Researcher: The binder covers a β-sheet face and neighbouring loops on a thioesterase family protein from a Bacillota bacterium.

The target sequence is MQPRPHTDLKVGMCGEARITVREEDTANAYGAEGIYVYATPALVGLIESAAQEAVKGHLSEGWGTVGMEIKLKHLAPTPVGMQVVAKAVLQEIDGRRLVYSFEAFDEKEQIAVGVHQRYIVNMERFNQRAQCQPAGKGEEKGG

The starting minibinder, 79 residues long, is ESRMEVYEIKAGGERYRLLLYESEKGKKFMTLSNANKGETIAASLSKKEAKEFLKSKKFKKYPKELREAVRKKIEEFLK

Predicted starting complex, target first:
């Protein structure tokens, strides 16, 4: 059992994540049939990856972060084949709550801005808590 | 409760974006970018850093229309 969740986490730490948009990353692939530009939910995933990169190596072994909130403006469309980079900067540390600012850019322009909150969790304990209600969650509510 | 504001400012033929954020604990930061070029001008400035940025040589090289709008928004936000 680890006594502390992090060792040297500091405001100002930054991370990046990159993707080249594929057909499976488009709004069409996410259920908006016929719309062949980078999907907002896929972009959220890239932003979360950038936020995780910002603190990689600065959390104690066995600890990670989970997303809890994102305030996003997705401001421009990006076609298949174009590269997107997401950049996240850690702005506030409040116990285990982390607040990041982020931006995303395609090859032409800035396509997104916003703020993202993540919580530091012990990964094993977090996963175990999620599994404490096995398949058929309503069975205990019925009981 | 947190608050996020995003403004688009057109100046000198470019589109700029100003992100202003206040956390639930009252911490404030701001980011200024050139949206057309996909460039970050100043990332995640604290209150103190924003005041320094507004006086900086780097900022003074930008169009007057941008500088006036950004200063006004930041000053209002920091009140």
């Amino acid at each position: 059992m680890q006594p502390r969740p992090h060792t040297d986490l500091k405001v100002g730490m930054c991370g990046e994540a990159r993707i080249t948009v594929r057909e499976e990353d488009t709004a069409n692939a996410y259920g908006a049939e016929g719309i062949y530009v980078y999907a907002t939910p896929a972009l959220v995933g890239l932003i979360e990856s950038a936020a995780q990169e910002a603190v990689k190596g600065h959390l104690s072994e066995g600890w990670g972060t989970v997303g809890m909130e994102i305030k996003l403006k997705h401001l421009a469309p990006t076609p298949v084949g174009m590269q997107v980079v997401a950049k996240a900067v850690l702005q506030e540390i409040d116990g285990r709550r982390l607040v990041y600012s982020f931006e995303a850019f395609d090859e032409k322009e800035q396509i997104a801005v916003g703020v993202h909150q993540r919580y530091i969790v012990n990964m094993e304990r977090f996963n175990q808590r999620a599994q404490c209600q096995p398949a058929g969650k309503g069975e205990e509510k019925g009981g | 409760e947190s608050r996020m504001e995003v403004y688009e400012i057109k100046a000198g033929g470019e589109r700029y974006r100003l992100l202003l954020y206040e956390s639930e604990k009252g911490k404030k930061f701001m980011t200024l970018s050139n949206a057309n070029k996909g460039e970050t001008i100043a990332a995640s400035l604290s209150k103190k850093e924003a005041k320094e940025f507004l006086k900086s040589k780097k900022f003074k090289k930008y169009p007057k229309e941008l500088r006036e709008a950004v200063r006004k928004k930041i000053e209002e936000f920091l009140k």

What does that surface offer?

Modeller: The target presents a nonpolar patch of V99, V113, G114 and V115, bordered by polar residues such as K71, Q91, E103 and Q110. The binder lays its own strands across it. All structures and binding outcomes here are predictions, with no measured affinities behind them.

Researcher: Taking the binder's substitutions in turn, would you expect T to V at position 31, with K to E at position 51, to help?

Modeller: Yes, it should help, and this variant becomes the current lead. T31, on the third strand, only grazes the target's S101 and E103. Valine swaps a hydroxyl for a methyl and rests against E103, plausibly a snugger fit. Helical position 51 has no lasting target contact either way, though the pairing leaves the credit uncertain.

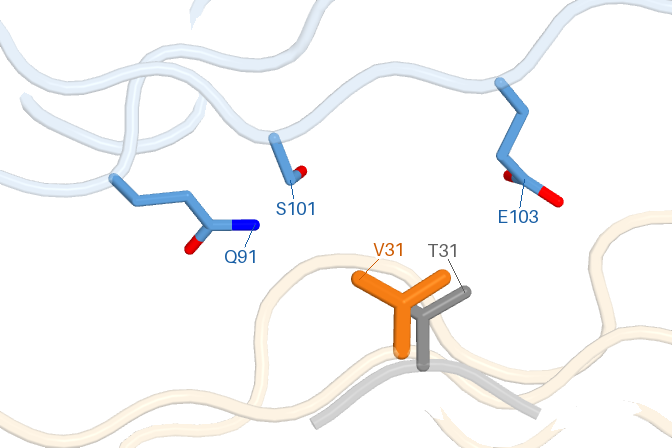
T to V at position 31, with the old side chain gray, the new one orange and target residues Q91, S101 and E103 blue. The close-ups each come from a single predicted structure, whose polar contacts are dashed; the discussion ignores those that don't recur across predictions.

Researcher: How does V to A at position 6, with S to A at position 44, fare against the current lead?

Modeller: Far worse, by prediction. V6, on the first strand, lies against the target's K73 and V113, while alanine reaches only K73. Position 44 loses a marginal contact, and binder R17 loses its hydrogen bond to the backbone of target Q110. Thinner nonpolar cover is a likely cause.

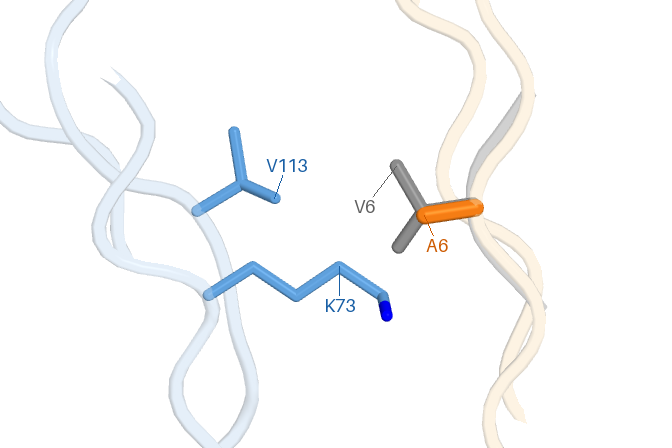
V to A at position 6, beside target K73 and V113.

Researcher: After S to E at position 2 and A to N at position 42, does predicted binding go down?

Modeller: No, it goes up, and this becomes the current lead. Loop residue S2 only brushes target K71. Glutamate leans on K71 and hydrogen-bonds to target Q117, despite the like charge of nearby E69. On the fourth strand, N42 hydrogen-bonds to target Q91, which alanine's methyl cannot do. Either could contribute.

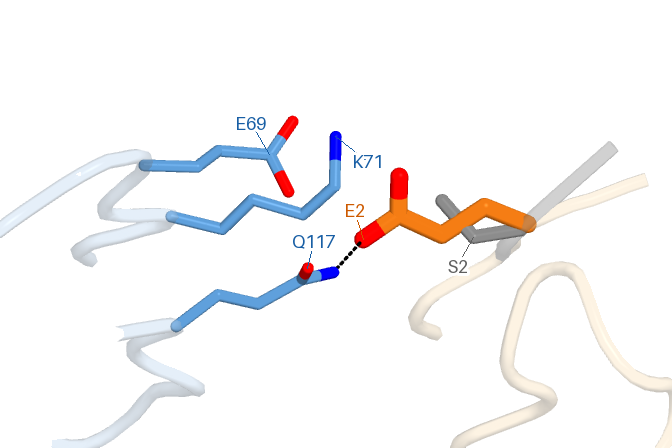
S to E at position 2, beside target E69, K71 and Q117.

Researcher: Should R to Y at position 17, with K to Q at position 79, improve engagement?

Modeller: No, predicted engagement seems unaffected, so the lead stays. R17, on the second strand, touches the target's L75, Q110 and V113 and hydrogen-bonds to Q110. Tyrosine keeps only L75, though its broad ring may compensate. Position 79 is off the interface.

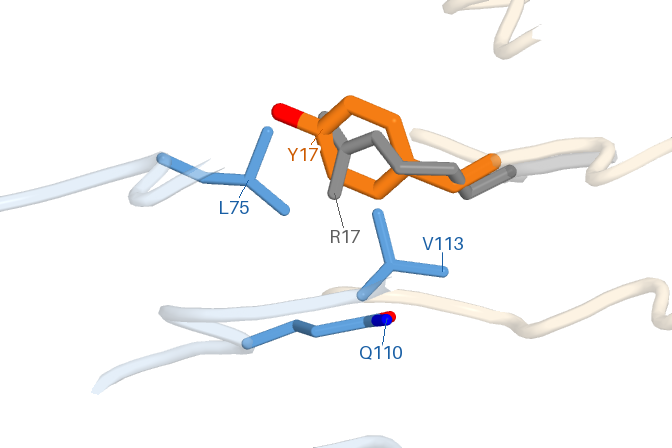
R to Y at position 17, beside target L75, Q110 and V113.

Researcher: How does R to Y at position 17 compare when paired with L to V at position 66?

Modeller: About equally in the model, and neither substitution is kept. Tyrosine again retains just target L75, and helical position 66 makes no steady contact. Arginine's additional contacts appear dispensable.

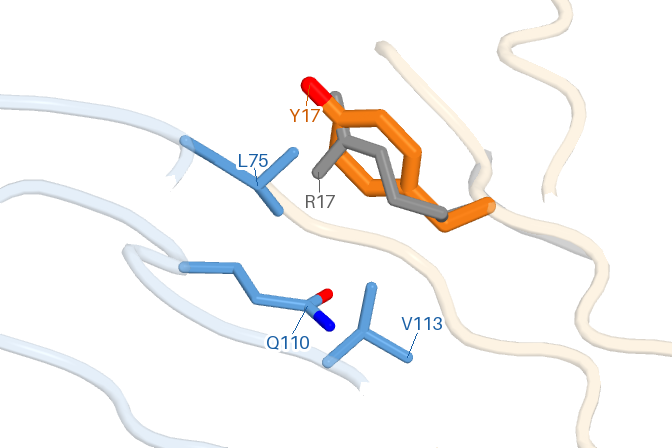
R to Y at position 17 in this pairing, beside target L75, Q110 and V113.

Researcher: Does binding fall with M to V at position 30 and N to I at position 36?

Modeller: Yes, it is predicted to fall steeply. Neither residue at position 30 engages the target, and loop position 36 only skims target K108, plus E109 as isoleucine. Binder E24 loses its salt bridge to target R97, but the contacts at the substituted sites don't explain the drop.

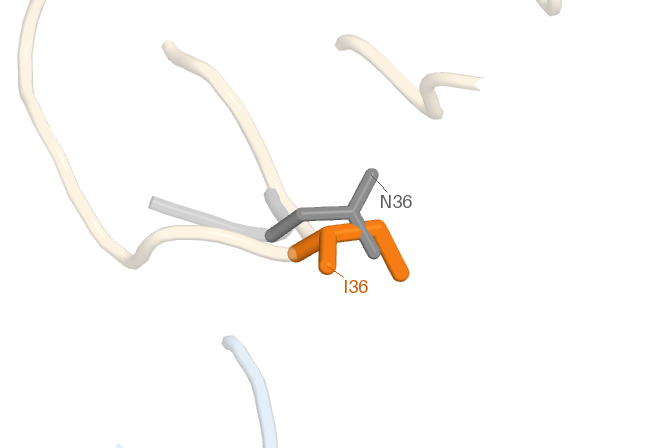
N to I at position 36, with no target residue close enough to draw.

Researcher: Would you expect K to F at position 25, with T to N at position 40, to help?

Modeller: No, it should hinder engagement greatly. Loop residue K25 rests on target D94, and phenylalanine touches both D94 and R97 but has no charge to complement the aspartate. N40 keeps threonine's hydrogen bond to target E103 but loses its packing there. Either change may be responsible.

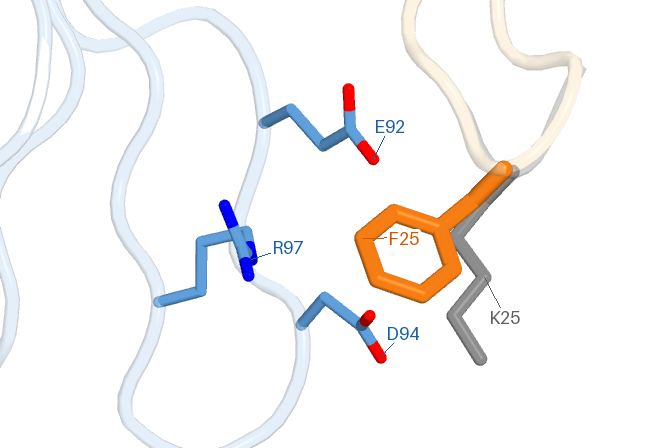
K to F at position 25, beside target E92, D94 and R97.

Researcher: How does Y to P at position 21, with F to K at position 29, fare?

Modeller: Far worse, and the prediction cannot place the binder reliably. In the lead, Y21 covers the target's V99 and V115 and hydrogen-bonds to Q117, while F29 covers Q91, S101 and V115. Proline probably disrupts the strand, and lysine brings charge to a nonpolar patch.

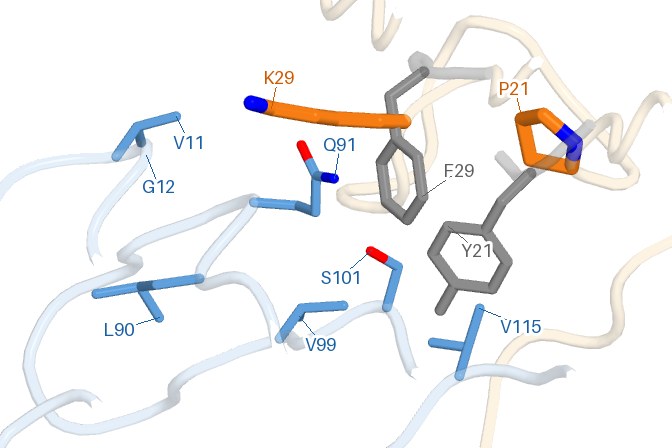
Y to P at position 21 and F to K at position 29, overlaid on the earlier pose near target Q91, V99, S101 and V115.

Researcher: Does binding drop after K to L at position 25 and F to L at position 29?

Modeller: Yes, the model has it dropping. L25 still touches target D94, without the favorable charge. L29 keeps target Q91 but loses S101 and V115, suggesting that leucine cannot span what the ring covers.

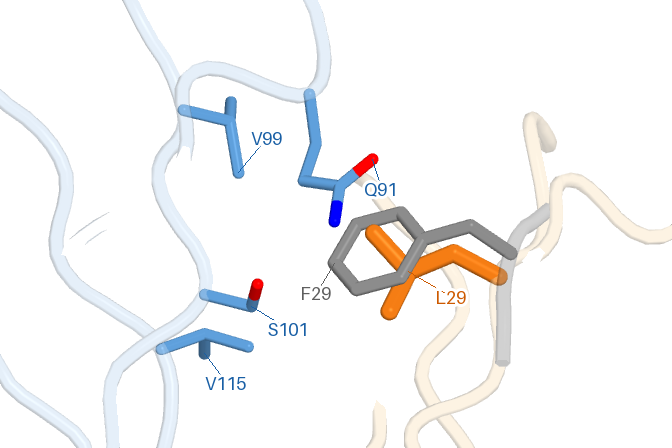
F to L at position 29, beside target Q91, V99, S101 and V115.

Researcher: Should E to T at position 2, with F to S at position 29, help?

Modeller: No, it is expected to hurt badly. T2 hydrogen-bonds to the target's E69, K71 and Q117 and touches V115. But little S29 loses all steady contact, and binder Y21 leaves target V99. Gains at the edge apparently cannot repay a gap in the centre.

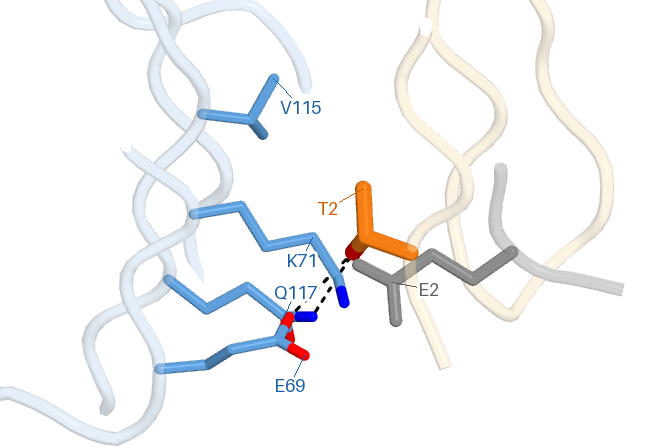
E to T at position 2, beside target E69, K71, V115 and Q117.

Researcher: How does E to R at position 2, with F to L at position 29, compare with the lead?

Modeller: It is predicted to fare worse. Arginine gives up glutamate's contacts with target K71 and Q117, and L29 again reaches only Q91. Both leucine variants decline, which points toward the missing ring without isolating it.

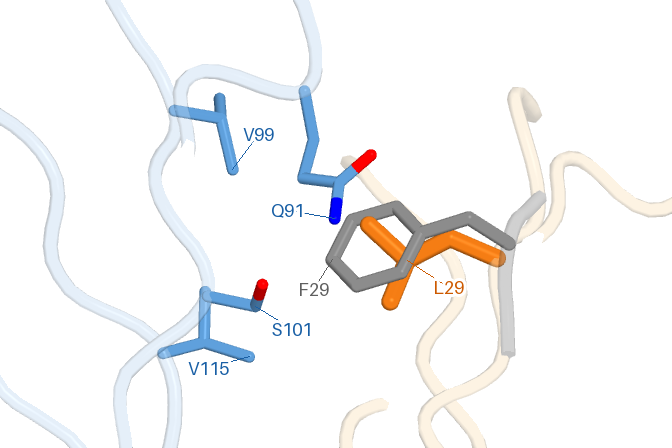
F to L at position 29 in this pairing, beside target Q91, V99, S101 and V115.

Researcher: With M to D at position 4 and K to Q at position 25, does binding weaken?

Modeller: Yes, in the prediction it does. M4, on the first strand, lies across the target's K71, G114 and V115. Aspartate trades that cover for a salt bridge to K71, while Q25 hydrogen-bonds to target D94 and R97. Exposed polar bonds compete with water and may not replace methionine's packing.

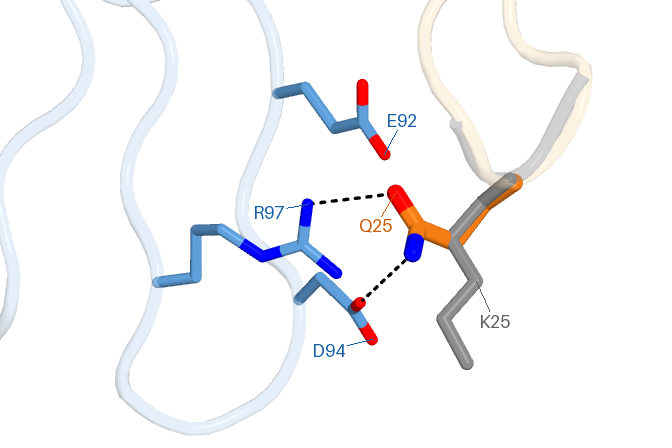
K to Q at position 25, beside target E92, D94 and R97.

Researcher: Would you expect E to S at position 2, with E to K at position 51, to help?

Modeller: No, modelled engagement is about unchanged, and the lead stays. Both restore starting residues: S2 only brushes target E69 and K71, and K51 remains off the interface. This suggests that binder V31 and N42 account for most of the earlier gains.

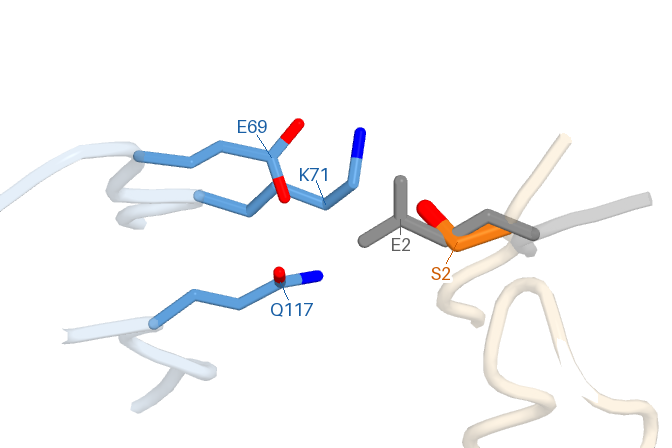
E to S at position 2, beside target E69, K71 and Q117.

Researcher: How does L to S at position 19, with E to D at position 24, fare?

Modeller: Much worse, as computed. L19, on the second strand, covers the target's V113, G114 and V115, whereas serine hardly reaches V113. In the loop, the shorter D24 loses the salt bridge to target R97 and sits near negatively charged E69. Both changes plausibly cost something.

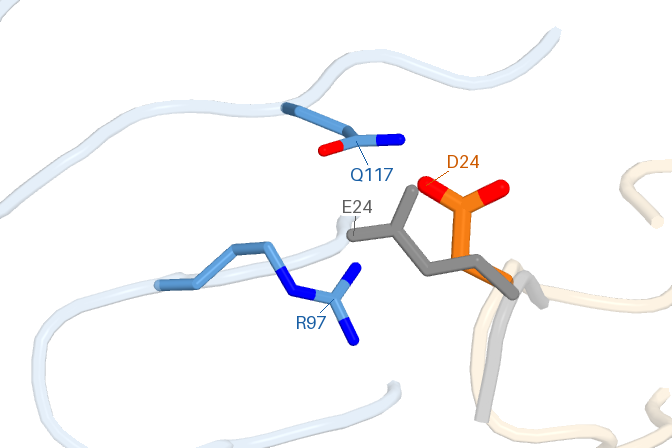
E to D at position 24, beside target R97 and Q117.

Researcher: Does binding go down after F to Q at position 29 and A to E at position 35?

Modeller: Yes, sharply, according to the prediction. Q29 holds only target Q91, again giving up V115. Loop residue A35 makes a backbone-to-backbone hydrogen bond with target Q110. Glutamate loses it, perhaps because its bulk and charge sit poorly near target E109.

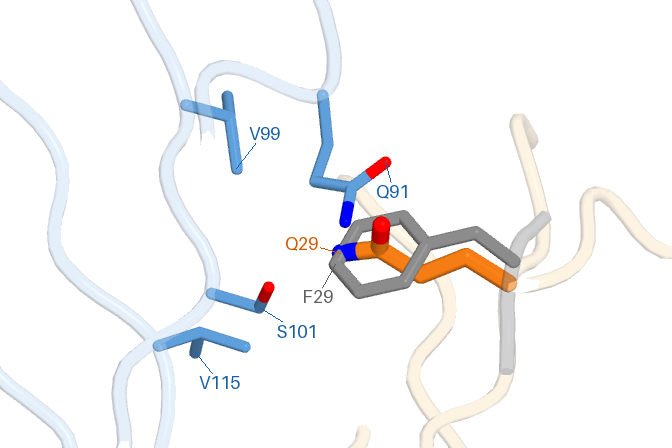
F to Q at position 29, beside target Q91, V99, S101 and V115.

Researcher: Should L to K at position 19, with K to R at position 25, help?

Modeller: No, it should hinder engagement severely. K19 forms a salt bridge with target E103 and hydrogen-bonds to the backbone of F102 and G114, but loses V115. R25 preserves the positive charge and pairs with target D94. I suspect that stripping water from a charge at position 19 costs more than those bonds return.

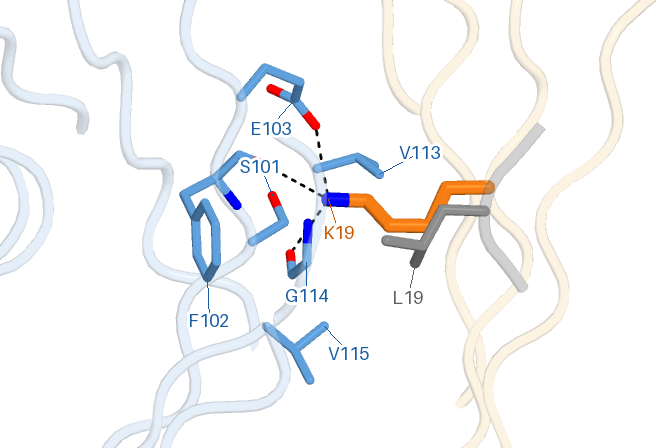
L to K at position 19, beside target S101, F102, E103, V113, G114 and V115.

Researcher: Which design is best overall?

Modeller: The lead carrying E2, V31, N42 and E51, which has a confidently modelled interface and is predicted to bind far better than the start.

Its sequence is EERMEVYEIKAGGERYRLLLYESEKGKKFMVLSNANKGETINASLSKKEAEEFLKSKKFKKYPKELREAVRKKIEEFLK

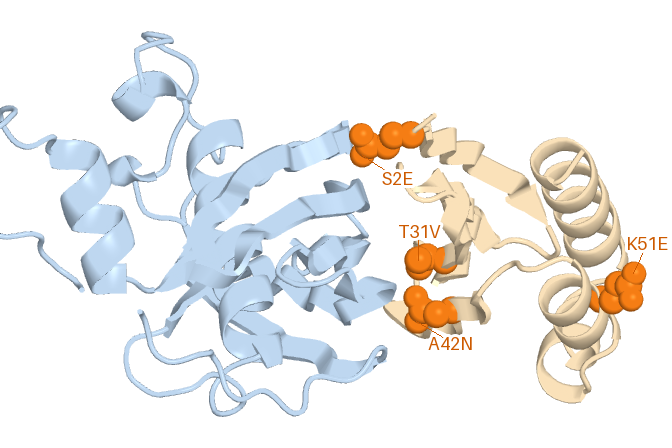
The final complex, with the target pale blue, the binder pale orange and side chains that differ from the start as orange spheres.

Researcher: What does this target want from a binder?

Modeller: Paired substitutions make individual assignments tentative, but the predictions favor nonpolar cover of the target's V99 and V113 to V115, supplied by binder M4, V6 and L19 and the aromatic Y21 and F29. Beside that core, they favor valine at binder position 31 and threonine at 40 against target E103, and asparagine at 42 for target Q91. At the rim, they favor binder E24 for target R97, K25 near target D94, and a small A35 whose backbone meets target Q110.

Binder positions 2, 17 and 51 appear to tolerate some change. The predictions argue against shrinking the core side chains, putting proline in a contact strand, or placing charge on the nonpolar patch, even when it forms a salt bridge.